The target is phosphoribosyl-AMP cyclohydrolase from Pseudomonadota.

Here is its sequence: MVDKKNENIVHITQQRWANVVLNIGKAYKKKASLDNLISELLHNIYAFNYCDVLFKPTLAKYHQFRSTKEEFTSYFLGQNKVCEEDNGFAIKNWKSIEFENYKIVQLNDYLLSMGNYYFIDNKDQSLKVEYTFGFIKVGNNELRINLHHSSLPYKG

And here is the starting minibinder: DEEDDEQIKELGLELYEEYSPKYEKVMAVAKKTDNKEIKASGKKVEKAFKKFVKELDLFLKKKGEGDDLLKALYNMDDKVYGFDDSFIYYYMN

Computed backbone of the complex, before any changes:
């Protein structure tokens, strides 16, 4: 059972993740530096300063698992050719990211979240994606993602 | 229930302490800038923070609903993190 405080901190952390991703797209369009934004994602949203991060992003076919900061950054930004398949998920200039949480589980100080999120483009077309997040607590109200598995729904 | 309310209260108080100094910095930047987008973002932060403080006060006095406080809290956090990236990055990084 998840307590109410931790349930809400998970939702807030997911909202922050979405906002940083959207801000990367906006900064890219403005030709602004992305260094502070990617650092925010790596160190203040994900747990790269605390522990290993397990990441399987949605749009990765050949290098499915991204365990290094460089492979992680390549998925979101694309520009540095670390993984050739990457076009930069975050620089696609998404209009919004909407969460539809299914369930949050608390195991002592570790939190798991599963659900759908919808990436909405500037033509209001929606990409439905399934997520699993795992969170470590690094402060009283402060979480970091150490597990992120993201996939398209089964097409049966 | 009563345990949920206590946890919502605790979260509200802790985020008030976390965001009060950030709010003051945002307002100082918004006051000094000539940039219309930063001023507009500052107004959204101001409105959201004031609404959060009002709902927190009502909840502490047992005159407000937990869901209203949580909604105001989410909106305040969204406005701080989400609207205008230029001043957010000065205060978050």
């Amino acid at each position: 059972m998840v307590d109410k405080k931790n349930e809400n901190i998970v939702h807030i952390t997911q909202q922050r993740w979405a906002n940083v991703v959207l801000n990367i797209g906006k900064a890219y369009k403005k030709k602004a530096s992305l260094d502070n934004l990617i650092s925010e994602l790596l160190h203040n949203i994900y747990a790269f300063n605390y522990c290993d991060v397990l990441f399987k992003p949605t749009l990765a076919k050949y290098h499915q698992f991204r365990s290094t900061k460089e492979e992680f950054t390549s998925y979101f930004l694309g520009q540095n050719k670390v993984c050739e398949e990457d076009n930069g998920f975050a620089i696609k200039n998404w209009k919004s990211i909407e969460f539809e949480n299914y369930k949050i589980v608390q195991l002592n100080d570790y939190l798991l979240s599963m659900g759908n999120y919808y990436f909405i483009d500037n033509k209001d077309q929606s990409l439905k994606v399934e997520y699993t997040f795992g969170f470590i607590k690094v402060g009283n109200n402060e979480l970091r993602i150490n597990l992120h598995h993201s996939s398209l729904p089964y097409k049966g | 229930d009563e345990e949920d309310d206590e946890q919502i209260k605790e979260l509200g108080l802790e985020l008030y302490e976390e965001y009060s100094p950030k709010y003051e910095k945002v307002m100082a930047v918004a006051k000094k800038t000539d940039n219309k987008e930063i001023k507009a973002s500052g107004k959204k932060v101001e409105k959201a923070f004031k609404k959060f403080v009002k709902e927190l006060d009502l909840f502490l006095k047992k005159k407000g609903e937990g869901d209203d406080l949580l909604k105001a809290l989410y909106n305040m956090d969204d406005k701080v993190y989400g609207f205008d990236d230029s001043f957010i990055y000065y205060y978050m990084n």

Every structure and binding effect described here is a computed prediction, not a measurement.

We begin with E to D at position 14, in the binder's first helix, and predicted binding stays about the same. The shorter acid keeps the salt bridge to target K5 and the hydrogen bonds to target N140 and N141, so either length appears to serve. We stay with E14.

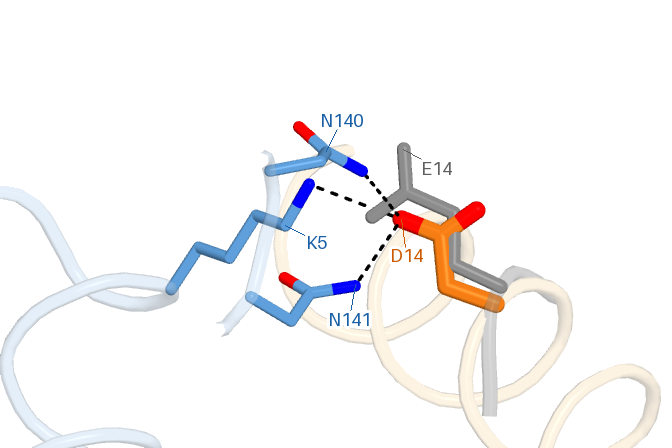
E to D at position 14, with the old side chain gray, the new one orange, and target K5, N140 and N141 blue. Throughout, dashed lines are the polar contacts of just the one model drawn; some don't hold up in repeat predictions, and the text doesn't count them.

Round two combines Q to H at position 7 with D to L at position 78, in the third helix. The pair is predicted to weaken binding. Both positions keep their packing, but H7 lacks glutamine's hydrogen bonds to the backbone of target K4 and K5, and L78 loses the one to target N19. Either loss could matter.

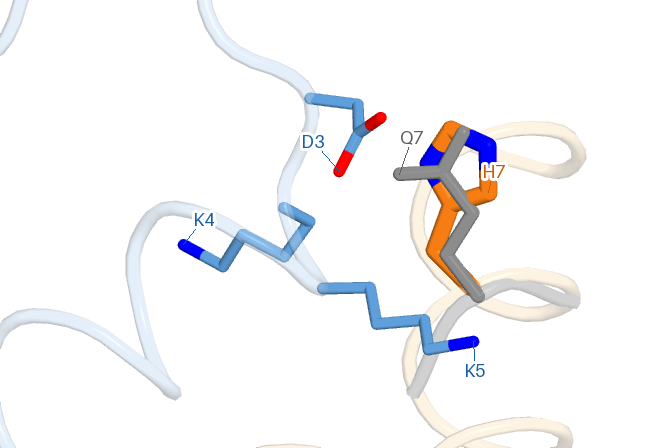
Q to H at position 7, beside target D3, K4 and K5.

Now take Q to V at position 7, alone. Predicted binding weakens sharply. Valine's side chain cannot hydrogen-bond to the target backbone and no longer reaches target D3, while binder I8, L11 and L70 also lose contacts. This suggests that glutamine anchors this end of the interface.

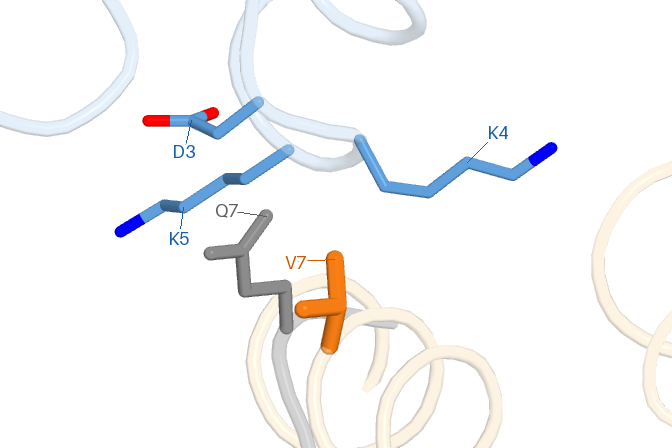
Q to V at position 7, beside target D3, K4 and K5.

Next door, I to Y at position 8 is predicted to weaken binding greatly. Both residues rest against target K4. The ring may be too bulky here, but the contacts do not explain so large an effect.

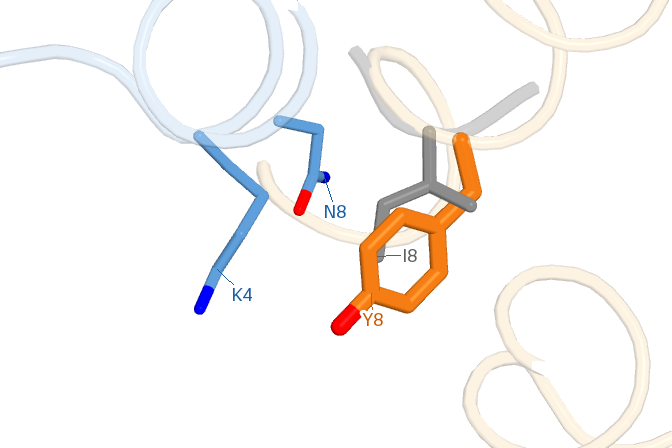
I to Y at position 8, with target K4 and N8.

In round five, Y to L at position 81, in the third helix, weakens predicted binding. Leucine still lies against target R16 and also meets N19, but the backbone hydrogen bond to target N23 disappears, as does the one from binder Y74 to target Q15. Perhaps the helix sits a little differently.

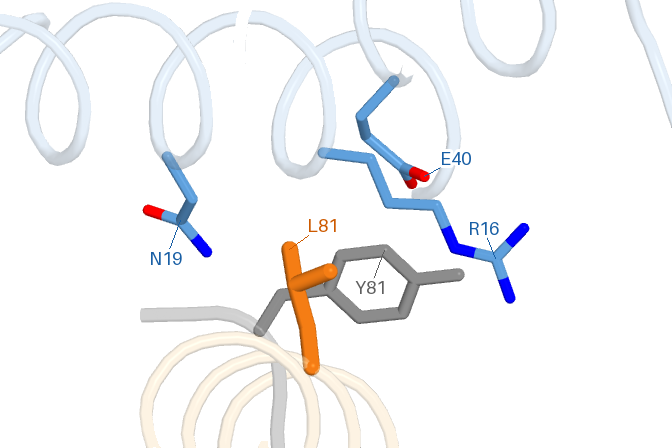
Y to L at position 81, with target R16, N19 and E40.

One turn along, D to G at position 85 is predicted to strengthen binding. The aspartate leans on target N23; glycine makes no lasting contact, but its binder neighbor S86 now hydrogen-bonds to N23. Removing a side chain may make room for a better interaction nearby. This replaces the start as the best design so far.

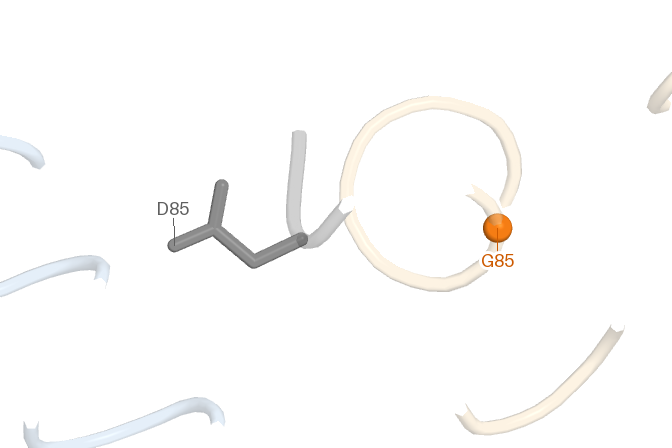
D to G at position 85, with the old binder laid onto the new pose.

With G85 in place, we try D to V at position 4, in the first helix. Modelled binding is weaker. Valine still touches target K4, but binder D77 loses its packing against target R16, and binder F83 its backbone hydrogen bond to target N23.

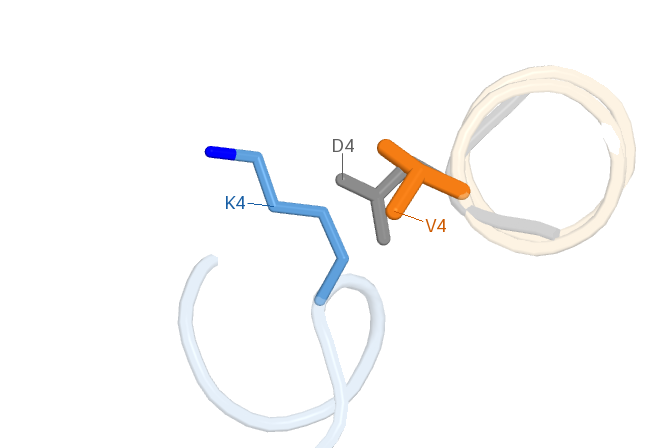
D to V at position 4, next to target K4.

What about D to S at position 4? This is also predicted to weaken binding. Contact with target K4 persists, while binder Q7 loses its hydrogen bond to the backbone of target K5. Since both a hydrophobic and a polar replacement fall short, the negative charge probably helps near these lysines. D4 stays.

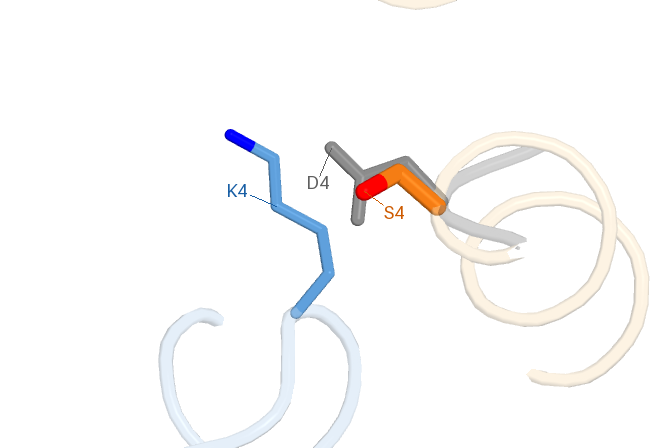
D to S at position 4, next to target K4.

Round nine pairs L to S at position 11 with L to V at position 73. Predicted binding falls steeply, and the binder can no longer be placed reliably. In the best design so far, L11 covers target K5, N8 and I9, and L73 meets target I12. Shrinking both plausibly strips away hydrophobic packing, though we cannot separate their effects.

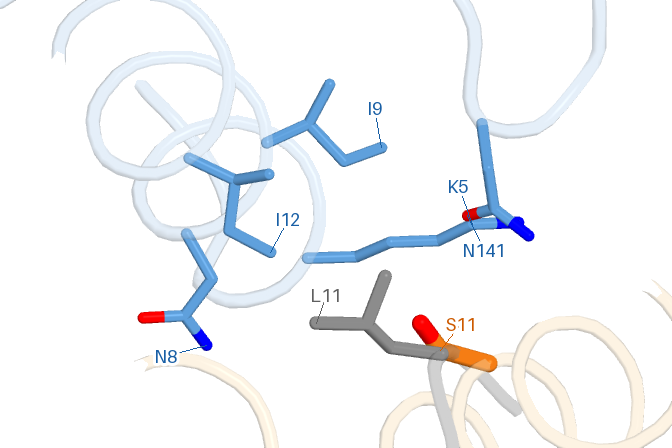
L to S at position 11, with target K5, N8, I9, I12 and N141.

Next come L to F at position 70 and F to S at position 83, which together are predicted to weaken binding greatly. F70 reaches target K4 as well as N8, and position 83 switches its backbone hydrogen bond from target N23 to K26. Binder Q7 and S86 lose hydrogen bonds, and binder K22 comes close to the like charge of target R16. These costs seem to outweigh the new contacts.

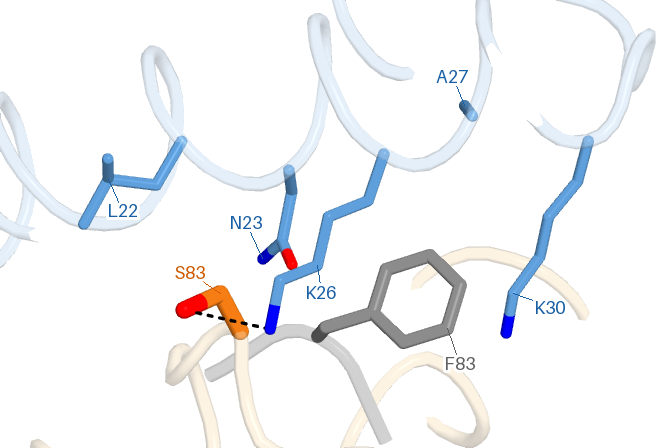
F to S at position 83, with target L22, N23, K26, A27 and K30.

With Y to P at position 74, modelled binding becomes much weaker. The tyrosine packs against target N8, H11 and I12 and hydrogen-bonds to N8 and, through its backbone, Q15. Proline retains only the packing with N8 and I12. The binder shifts, and its Q7 lets go of the target backbone. Proline's tendency to distort helices may add to the loss of the ring.

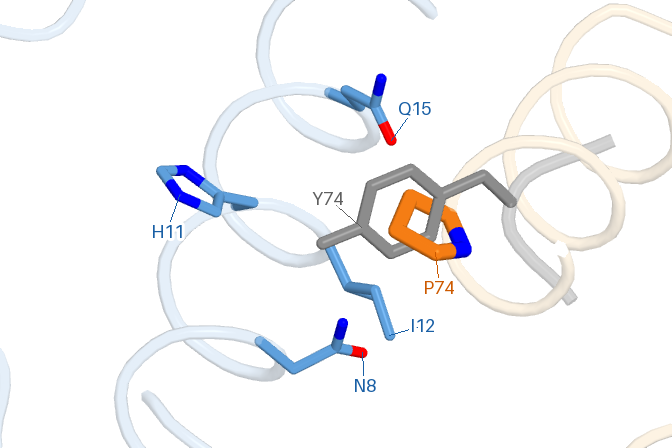
Y to P at position 74, facing target N8, H11, I12 and Q15.

Round twelve brings Y to S at position 81 and Y to I at position 89. The combination is predicted to strengthen binding. S81 gives up target R16 but keeps its contact with N19 and its backbone hydrogen bond to N23. Where Y89 has no stable partner, I89 settles against target K26, A27 and K30, whose methyl group and lysine stems can suit a hydrophobic residue.

The binder also shifts: its F83 and S86 lose their hydrogen bonds to target N23, its I88 meets target L37, and its N93 reaches target A32 and S33. The extended interface may explain the gain, but neither substitution can be credited alone. Both carry forward.

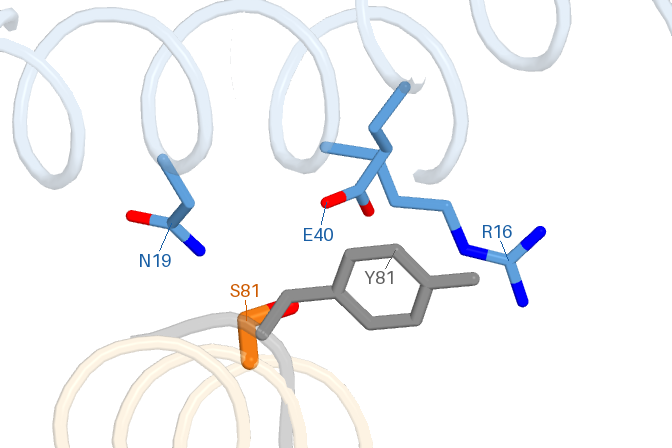
Y to S at position 81, with target R16, N19 and E40.

On that background, G to N at position 82 leaves predicted binding essentially unchanged. Glycine has no regular contact, and asparagine only grazes target N19, apparently adding little. We keep G82.

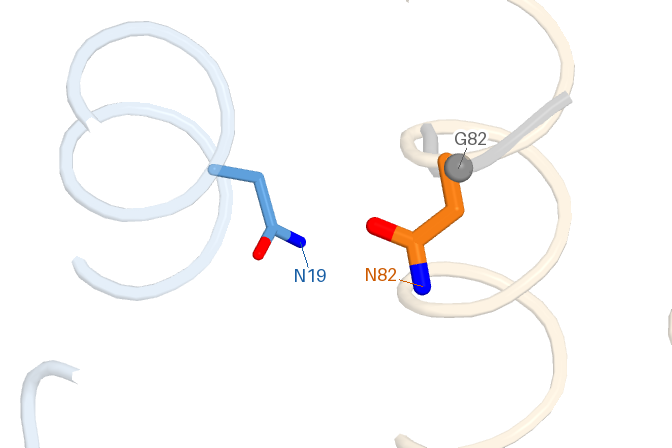
G to N at position 82, near target N19.

Then S to L at position 86 strengthens predicted binding. Either residue merely brushes target K26, so direct contact does not explain it. Elsewhere, binder E37 gains a salt bridge and binder Y90 a hydrogen bond to target K30, which loses its contact with binder I89. The backbone of binder M92 also bonds to target N36. Leucine favors helices and may steady this stretch. L86 joins the best design so far.

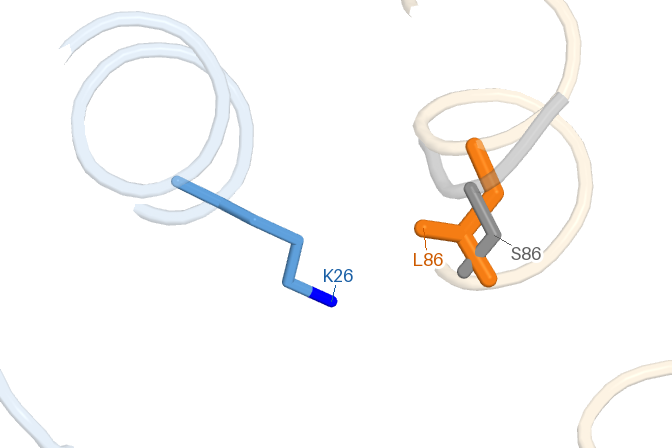
S to L at position 86, near target K26.

Back in the first helix, L to Y at position 11 is predicted to weaken binding. Tyrosine adds target N8 and N141 to leucine's current partners, K5 and I9. But the salt bridge from binder E18 to target R16 breaks, along with hydrogen bonds from binder D77 and S81 to target Q15 and N23. The larger ring may nudge the helices out of place.

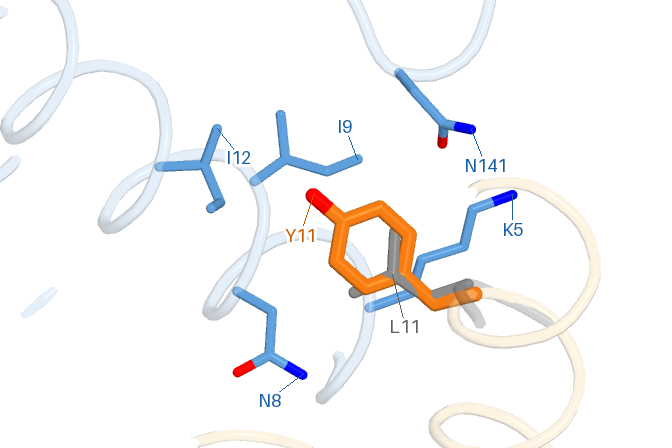
L to Y at position 11, among target K5, N8, I9, I12 and N141.

Round sixteen takes L to F at position 11 with Y to R at position 19. Computed binding is far weaker. Again the ring touches more of the target, and again binder E18 loses its salt bridge. Binder R19 also lacks tyrosine's hydrogen bond to target R16, and its positive charge may be unwelcome there. Both substitutions could contribute.

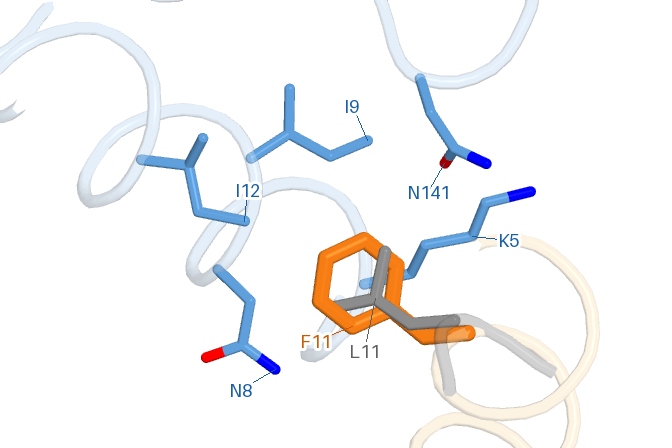
L to F at position 11, among target K5, N8, I9, I12 and N141.

Now consider L to Y at position 73 with S to T at position 81. These are predicted to weaken binding severely, leaving no dependable bound arrangement to inspect. Tyrosine might crowd target I12, where leucine fits, or branched threonine might disturb the helix near target N19 and N23. We cannot tell which, and keep neither.

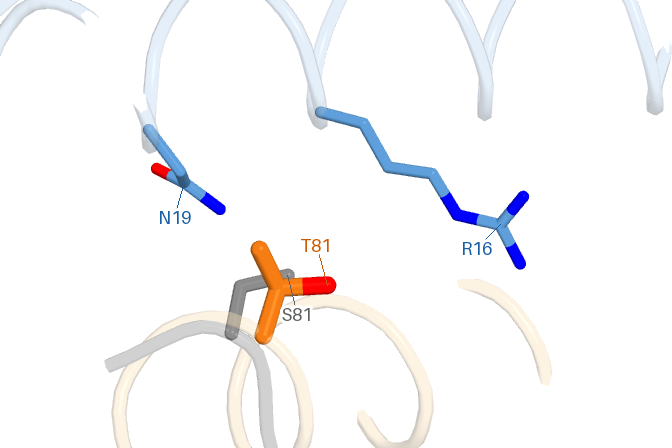
S to T at position 81, with target R16 and N19.

The best design overall comes from round fourteen. It carries S81, G85, L86 and I89, and is predicted to bind far more strongly than the start.

Here is its sequence: DEEDDEQIKELGLELYEEYSPKYEKVMAVAKKTDNKEIKASGKKVEKAFKKFVKELDLFLKKKGEGDDLLKALYNMDDKVSGFDGLFIIYYMN

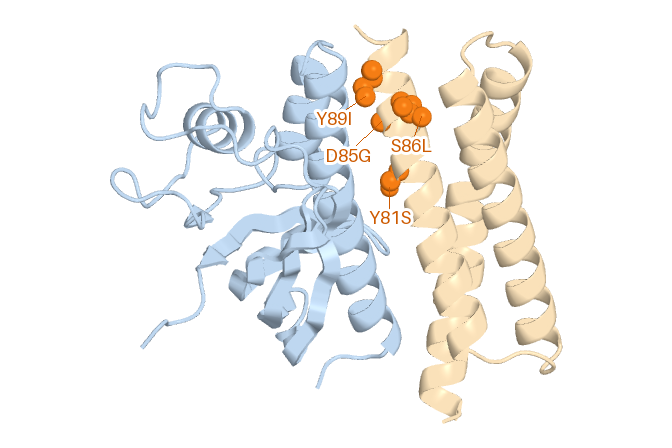
The whole final complex, with the target pale blue, the binder pale orange, and side chains that differ from the start as orange spheres.

So what does this target want? In the binder's first helix, the predictions favor acids at positions 4, 10 and 14 around target K4 and K5, and glutamine at 7 to bond with their backbone. They favor medium aliphatic side chains at binder positions 8, 11, 70 and 73, with Y74 spanning target N8, H11 and I12. Target R16 is met by binder E18, Y19 and D77, and target N19 by binder D78, although several of these positions are never varied alone.

Toward the end of the binder's third helix, the favored combination is serine at 81, glycine at 85, leucine at 86 and isoleucine at 89, with binder E37 and Y90 engaging target K30. The predictions argue against aromatic rings at binder positions 8 and 11, proline at 74, shrinking L11 and L73 together, losing the chemistry of D4 or Q7, and probably positive charge near target R16. Extra contacts seem to help little when they displace the hydrogen bonds and salt bridges around target K4, K5 and R16.